User: How can an antibody grip a surface that mixes charged and polar side chains with greasy ones? The target is small ubiquitin-related modifier 2-like isoform X2, from Rubiaceae, possibly a single domain of it.

Target: MSANGGESTASIEMEKSKVTESTVAIKVTSQDGKETFFRIRRESQMKKLLIAYCQKFFLNYQTTRFFYEGDYFNHNKTPNELLKDA

Starting antibody Fv: VH: EVQLLESGGGLVQPGGSLRLSCAASGFTFSSYNMMWVRQAPGKGLEWVSSISDGGDSAFYADTVKGRFTISRDNSKNTLYLQMNSLRAEDTAVYYCARPDDDTSTYLDYWGQGTLVTVSS VL: QSALTQPASVSGSPGQSITISCTGTSSDVGELIDVSWYQQHPGKAPKLMIYDDDERASGVSNRFSGSKSGNTASLTISGLQAEDEADYYCSSVTDNTKFVFGTGTKVTVL

Structure prediction before any mutation:
Amino acid sequence: MSANGGESTASIEMEKSKVTESTVAIKVTSQDGKETFFRIRRESQMKKLLIAYCQKFFLNYQTTRFFYEGDYFNHNKTPNELLKDA
Amino acid sequence: EVQLLESGGGLVQPGGSLRLSCAASGFTFSSYNMMWVRQAPGKGLEWVSSISDGGDSAFYADTVKGRFTISRDNSKNTLYLQMNSLRAEDTAVYYCARPDDDTSTYLDYWGQGTLVTVSS
Amino acid sequence: QSALTQPASVSGSPGQSITISCTGTSSDVGELIDVSWYQQHPGKAPKLMIYDDDERASGVSNRFSGSKSGNTASLTISGLQAEDEADYYCSSVTDNTKFVFGTGTKVTVL
Repeated sequence: MSANGGESTASIEMEKSKVTESTVAIKVTSQDGKETFFRIRRESQMKKLLIAYCQKFFLNYQTTRFFYEGDYFNHNKTPNELLKDA
Repeated sequence: EVQLLESGGGLVQPGGSLRLSCAASGFTFSSYNMMWVRQAPGKGLEWVSSISDGGDSAFYADTVKGRFTISRDNSKNTLYLQMNSLRAEDTAVYYCARPDDDTSTYLDYWGQGTLVTVSS
Repeated sequence: QSALTQPASVSGSPGQSITISCTGTSSDVGELIDVSWYQQHPGKAPKLMIYDDDERASGVSNRFSGSKSGNTASLTISGLQAEDEADYYCSSVTDNTKFVFGTGTKVTVL
């Protein structure tokens, strides 16, 4: 079975297992419940992580929808900015 | 030791079909996305197709869309490329390659390739 | 599929440093897209040299280094040696998940 360019969704959670100085752990949960963990620098744009996720799982970044706390969010924001905006 | 061994290349007429295989060993095949990359004689590398670790998603270069189908059998540790409606420009060495298991953005192991010649 | 642009050839004398450029767009070489580099000797399969823009693959000499600025990635070979004579390709995965290679650069050691 082959699939190209279909829509997908994923949910983002930030794990705070430690007060980290430079990185944060982020959990991405796919529509079917698969959980994947990434570490990203606190000052890096979320877009870099989202593109990496799409590259790993053969998703089209332009058509994949990402949710943080149930809502769309600005992919140019950093983890720190998303935490403050909540 | 990671090994990738391609087979199934050969001489075929334009319009014909051919199926390539890549036998994988030395790693957990089902944990890795896989790729086919080709190189026409005297030319550069060209990505052909990629397939997800479970086999449920695939991407294709525009030059092969609709004619080639990538597939895998994780129980046999084997990657496949079904090539239909072959044309002279498909003549190339076809490499099986393994992307990294983190982001799948670079190819850390390559097979030695199998030659496909499309000629009347 | 667009290829990333590389010079067709670069040459240098033993002991010199050379740099190979790899230019694309923000979608395939830009700040958010990681680049890898491959060496290919005649008749052989390509070999990974650099990944993630500047990380050397296992066993690769520190004479090889990668960098990126804007939409241009670069591979630098210092202390050029005869065995460095080969074809070199850059590569990336675009932000819409398509894999691309550069046009390739033949390195000649004079």

Model: It has to cover greasy groups without leaving buried polar ones unpaired, and the starting design has no reliable docking position. All structures and outcomes here come from a prediction model, so real binding may differ. H: and L: mark the antibody's heavy and light chains, numbered sequentially, and unprefixed residues are the target's.

User: What do H:S50N and L:T97E do?

Model: They are predicted to improve binding and give the running best. A defined pose appears, with H:Asn50 in CDR-H2 against Phe58, in a target loop. L:Glu97 in CDR-L3 touches Gln55 and hydrogen-bonds to the Tyr61 backbone. The longer side chains may reach partners the old ones could not, though neither mutation is tested alone.

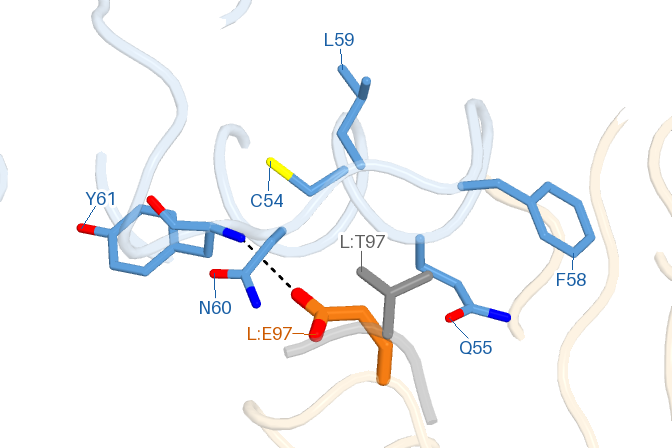
L:T97E near Gln55 and Tyr61, with the old side chain gray, the new one orange and target residues blue. Only one of the repeated predictions is pictured each time, with dashes for its possible hydrogen bonds; only those that persist from model to model count as bonds in the text.

User: And H:S57N with H:T105V?

Model: Binding is predicted to strengthen, so both stay. H:Asn57 touches Phe58 as serine did. In CDR-H3, H:Thr105 had no steady partner, whereas valine lies against the helix at Ala52 and Gln55. Trading a hydroxyl for a methyl plausibly suits this nonpolar contact. Light-chain contact with Lys48 also shifts from L:Leu32 to L:Ile33 and L:Asp34.

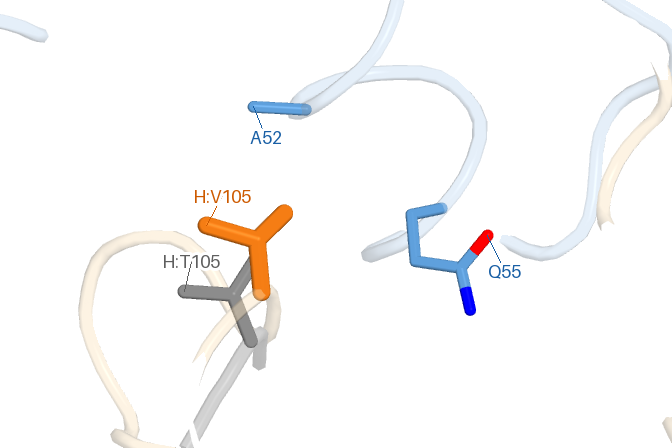
H:T105V beside Ala52 and Gln55.

User: What about H:D102Y and L:D95Y?

Model: This variant is less likely to bind, by the model, and is dropped. H:Tyr102 keeps a backbone hydrogen bond to Lys56 and reaches Phe38 and the Arg39 backbone. But L:Tyr95 retains only Ile51, giving up aspartate's contact with Tyr61 and hydrogen bonds to Gln62. That loss may outweigh the gains.

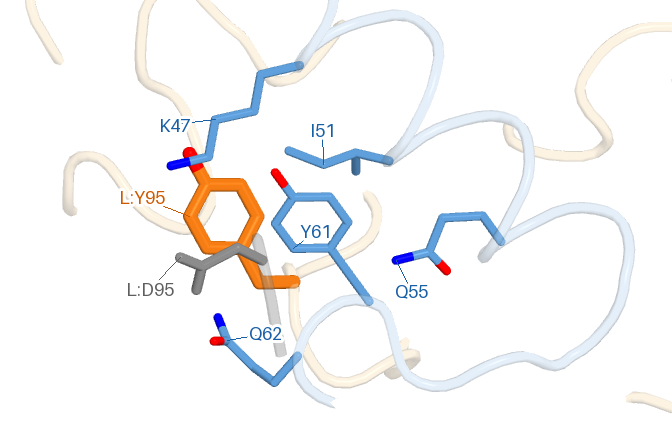
L:D95Y with Ile51, Tyr61 and Gln62.

User: Next are H:N50K, H:N57L and L:D52S.

Model: They are predicted to impair binding severely, and the running best stands. No dependable pose remains. Both asparagines lay against Phe58, while L:Asp52 in CDR-L2 formed salt bridges with Arg41 and Lys48. Removing that acid and adding a lysine probably suits this basic target surface poorly.

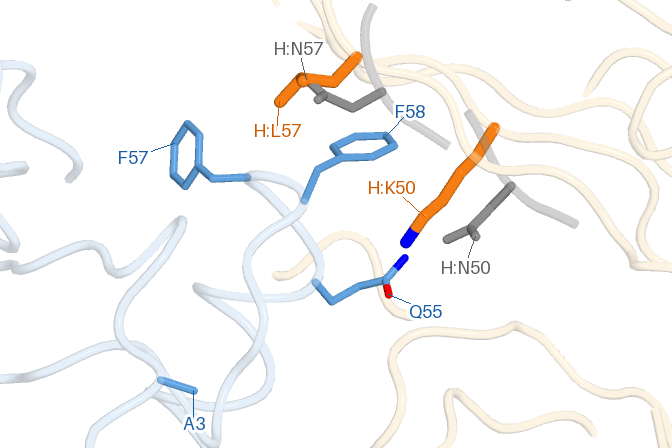
H:N50K and H:N57L near Gln55 and Phe58.

User: How do H:I51A, H:S52L and H:N57I fare?

Model: Predicted binding weakens sharply, docking becomes uncertain, and all are discarded. H:Ser52 and H:Asn57 rested on Phe58, which H:Ile51 only grazed. Branched hydrocarbons might crowd the ring, or alanine might undermine the loop's support.

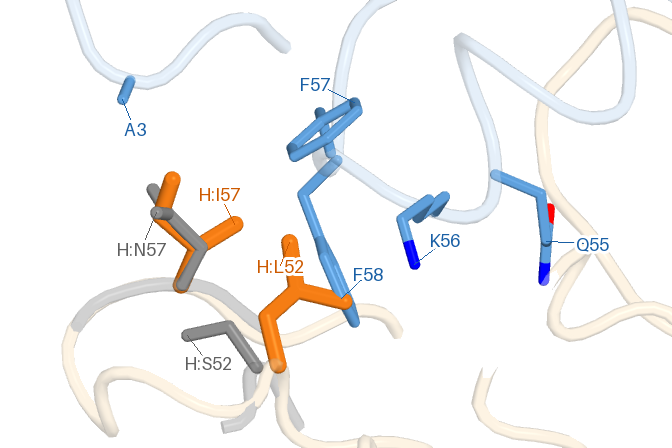
H:S52L and H:N57I around Phe58, with the variant laid onto the earlier pose.

User: What comes of H:A58T and L:D34S?

Model: The model makes this design more likely to bind, and it becomes the running best. H:Thr58 skims Phe58 as alanine did. L:Ser34 in CDR-L1 surrenders a salt bridge and most of its contact with Lys48, while H:Ser104 gains Gln55. These contacts do not readily explain the improvement.

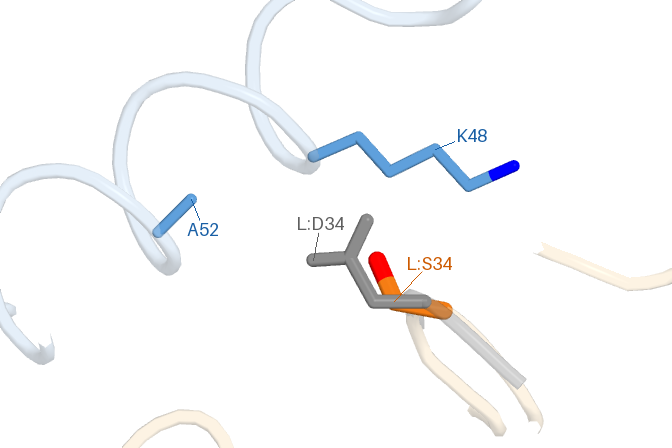
L:D34S beside Lys48 and Ala52.

User: And H:I51L, H:D101S and L:F99W?

Model: Together they are predicted to strengthen binding and are carried forward. H:Leu51 remains peripheral, and H:Ser101 preserves a backbone hydrogen bond to Lys56, which needs no acidic side chain. Where L:Phe99 only brushed Gln55, tryptophan presses against it and hydrogen-bonds, as its indole NH allows. Hydrogen bonds also appear from H:Asn50 to Gln55 and from L:Glu97 to Asn60. No single mutation can take the credit.

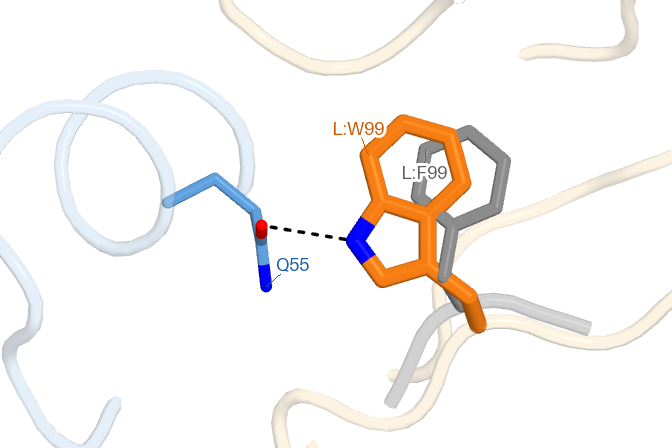
L:F99W beside Gln55.

User: What happens with L:I33V and L:E97Y?

Model: A large drop in binding is predicted, so neither is kept. L:Ile33 covered Lys47, Lys48 and Ile51, but the shorter valine scarcely reaches Lys48. L:Tyr97 bonds to the backbone of Leu59 and Asn60 but loses glutamate's bond to Tyr61, and the H:Asn50 bond to Gln55 goes too. Reduced helix coverage and rearranged polar contacts could both contribute.

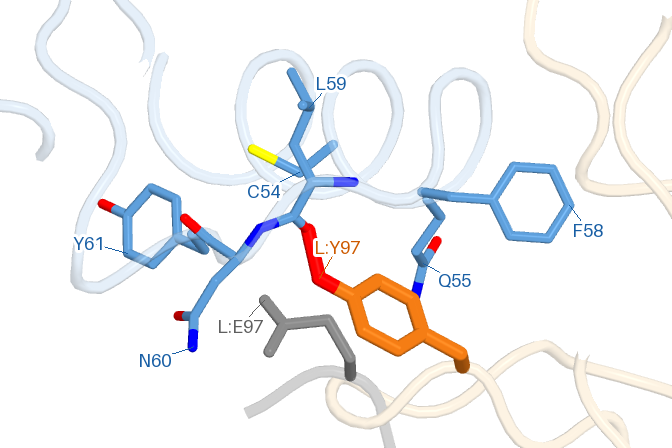
L:E97Y with Gln55, Leu59, Asn60 and Tyr61.

User: What about H:L51I and H:T58L?

Model: The pair is predicted to weaken binding greatly and is set aside. Both positions hardly meet Phe58, before or after, yet H:Asn50 loses its bond to Gln55 and L:Ile33 leaves Lys47 and Lys48. The effect may be indirect, through loop shape. Isoleucine was tolerated earlier, which casts some suspicion on H:Leu58.

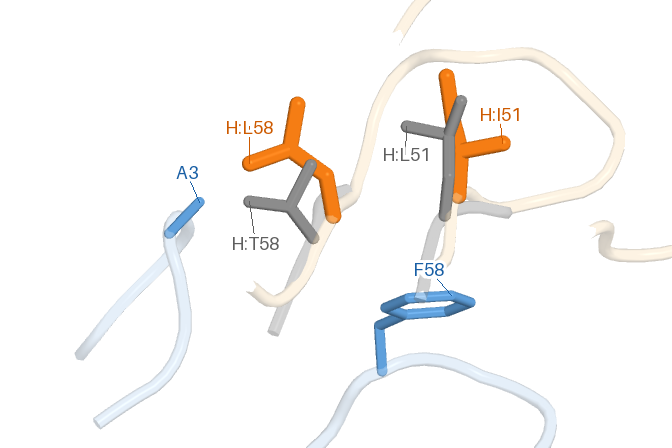
H:T58L and H:L51I near Phe58.

User: And H:S101N with L:E97K?

Model: This design is far less likely to bind, by the model, and the running best holds. It has no settled pose. H:Ser101 bonded to Lys56 through backbone, which asparagine could in principle retain. Lysine, however, cannot accept hydrogen bonds as L:Glu97 could along the Asn60 and Tyr61 stretch, making charge reversal a plausible cause.

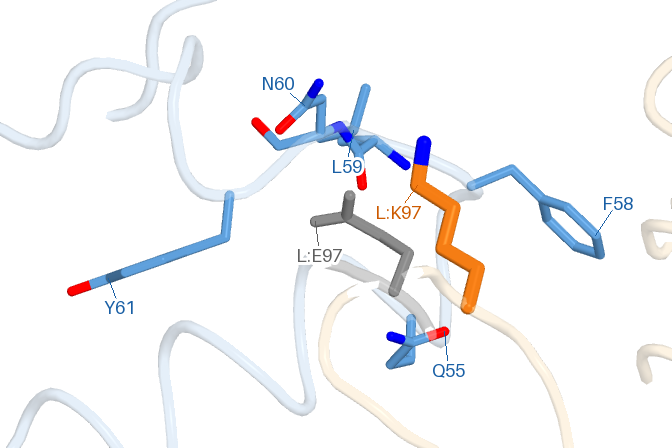
L:E97K near Leu59, Asn60 and Tyr61.

User: What do H:N57S and L:W99F do?

Model: Predicted binding is essentially unchanged, and the running best stays. Both restore starting residues. Serine still touches Phe58, while phenylalanine largely withdraws from Gln55, whose hydrogen bonds to L:Trp99 and H:Asn50 disappear. Those bonds therefore seem dispensable here.

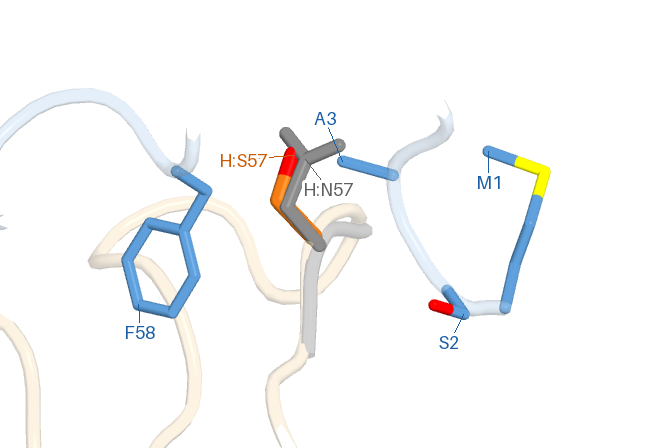
H:N57S beside Phe58 and Ala3.

User: How about H:S104L and L:E97G?

Model: They are predicted to impair binding badly and are not adopted. The model cannot place the antibody reliably. H:Ser104 lay against Gln55 and Lys56, and L:Glu97 against Leu59 and Asn60. Glycine removes the side chain that held this loop and adds flexibility, though leucine may also contribute.

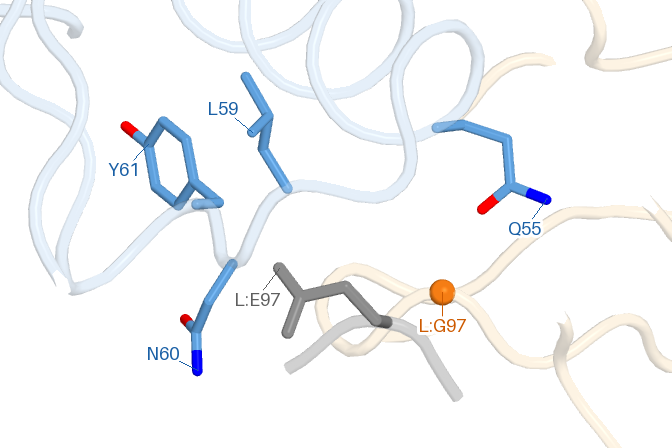
L:E97G with Leu59, Asn60 and Tyr61.

User: Next are H:N33D and H:T103V.

Model: Binding becomes much less likely, by the model, so both are dropped, and no clear pose survives. H:Asn33 in CDR-H1 touched Phe58 and hydrogen-bonded to the Lys56 backbone, while H:Thr103 only skirted the helix. Aspartate lacks the amide NH₂ that can donate to a backbone carbonyl, which may explain the loss.

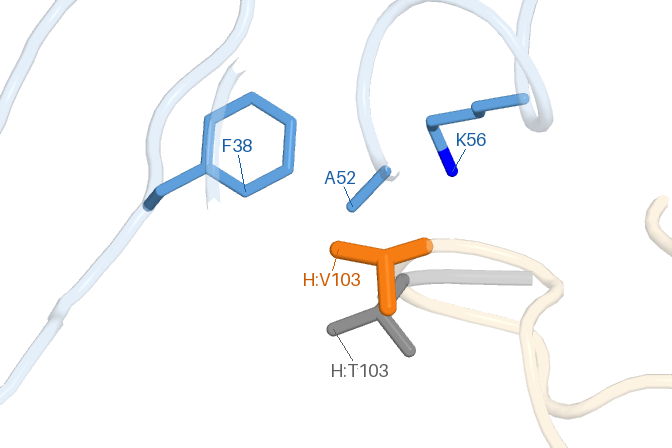
H:T103V near Phe38, Ala52 and Lys56, with the variant laid onto the earlier pose.

User: And H:L51W with L:W99Y?

Model: The prediction is much weaker binding, with no trustworthy pose, and neither stays. L:Trp99 held Gln55, but phenylalanine was tolerated there, so a smaller ring alone seems an unlikely cause. Tyrosine's hydroxyl may fit poorly, or tryptophan may distort CDR-H2 where H:Leu51 hardly met the target.

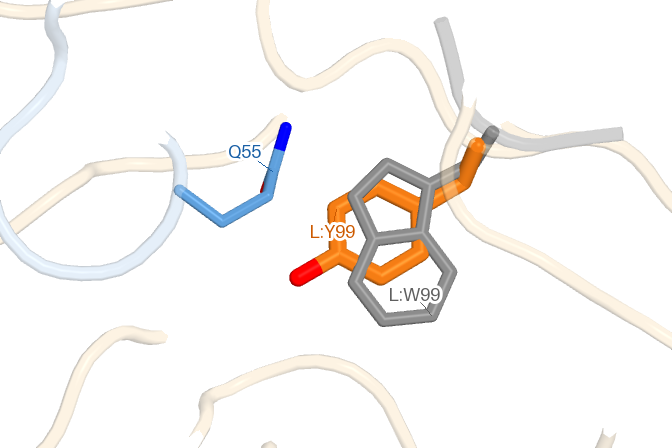
L:W99Y beside Gln55, with the variant laid onto the earlier pose.

User: What of H:N50E and H:S101Y?

Model: These are predicted to impair binding heavily, leaving the running best in place. The pose dissolves, and with it H:Asn50's contacts with Gln55 and Phe58 and H:Ser101's with Lys56. Both variants with a charge at H:50 fare poorly, suggesting that burying one beside Phe58 is costly, though each carries other mutations. Tyrosine could also crowd CDR-H3.

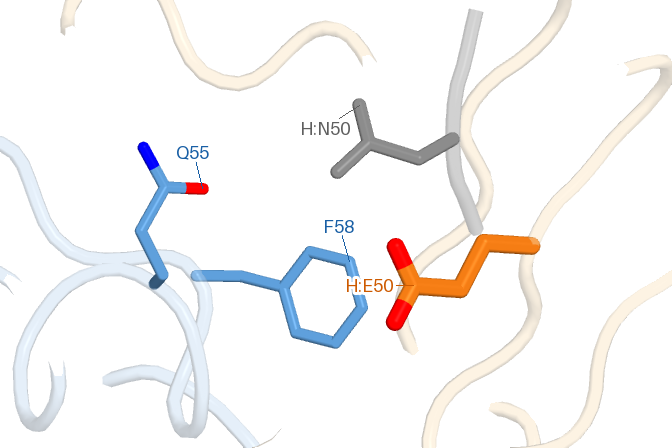
H:N50E beside Gln55 and Phe58.

User: What do H:T103Y and H:S104Q bring?

Model: The model predicts little difference in binding, so they are not taken up. Unlike threonine, H:Tyr103 reaches Phe38 and bonds to the Arg39 backbone, while H:Gln104 keeps serine's contacts with Gln55 and Lys56. Meanwhile H:Val105 loses Gln55 and L:Ile33 loses Lys47 and Lys48, so gains and losses may cancel.

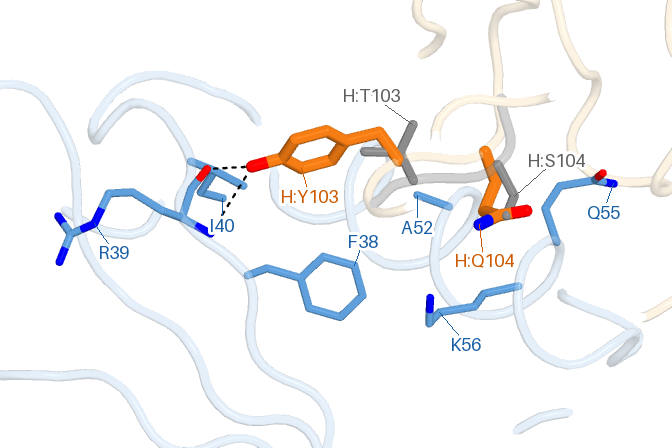
H:T103Y and H:S104Q with Phe38, Arg39, Gln55 and Lys56.

User: Which design is best overall?

Model: The one from step seven, predicted to bind far better than the start, with a confidently modelled interface. It carries H:S50N, H:I51L, H:S57N, H:A58T, H:D101S, H:T105V, L:D34S, L:T97E and L:F99W.

Final sequence: VH: EVQLLESGGGLVQPGGSLRLSCAASGFTFSSYNMMWVRQAPGKGLEWVSNLSDGGDNTFYADTVKGRFTISRDNSKNTLYLQMNSLRAEDTAVYYCARPDSDTSVYLDYWGQGTLVTVSS VL: QSALTQPASVSGSPGQSITISCTGTSSDVGELISVSWYQQHPGKAPKLMIYDDDERASGVSNRFSGSKSGNTASLTISGLQAEDEADYYCSSVTDNEKWVFGTGTKVTVL

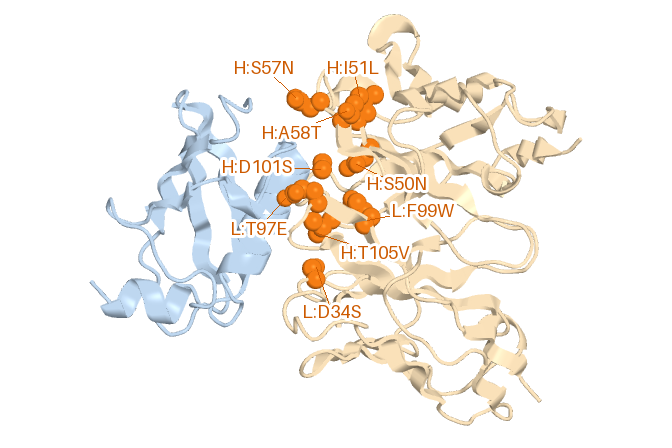
The final complex, with the target pale blue, the binder pale orange and side chains that differ from the start as orange spheres.

User: So what does this target want from a binder?

Model: The predictions favor surrounding Phe58 with compact, neutral polar side chains at H:33, H:50, H:52 and H:57, alongside H:Phe59. The helix suits nonpolar cover from H:Val105, L:Ile33 and L:Val93, with tryptophan or phenylalanine at L:99 near Gln55. Acids at L:52 to L:55 pair with Arg41 and Lys48, L:Asp95 engages Lys47 and Gln62, and L:Glu97 holds Asn60 and the Tyr61 backbone.

Although the mutations come in groups, the predictions argue against charge at H:33 or H:50, bulky hydrophobic replacements in CDR-H2, and giving up the acids at L:52, L:95 or L:97. Reaching toward Phe38 brings no predicted net gain in either variant that does so.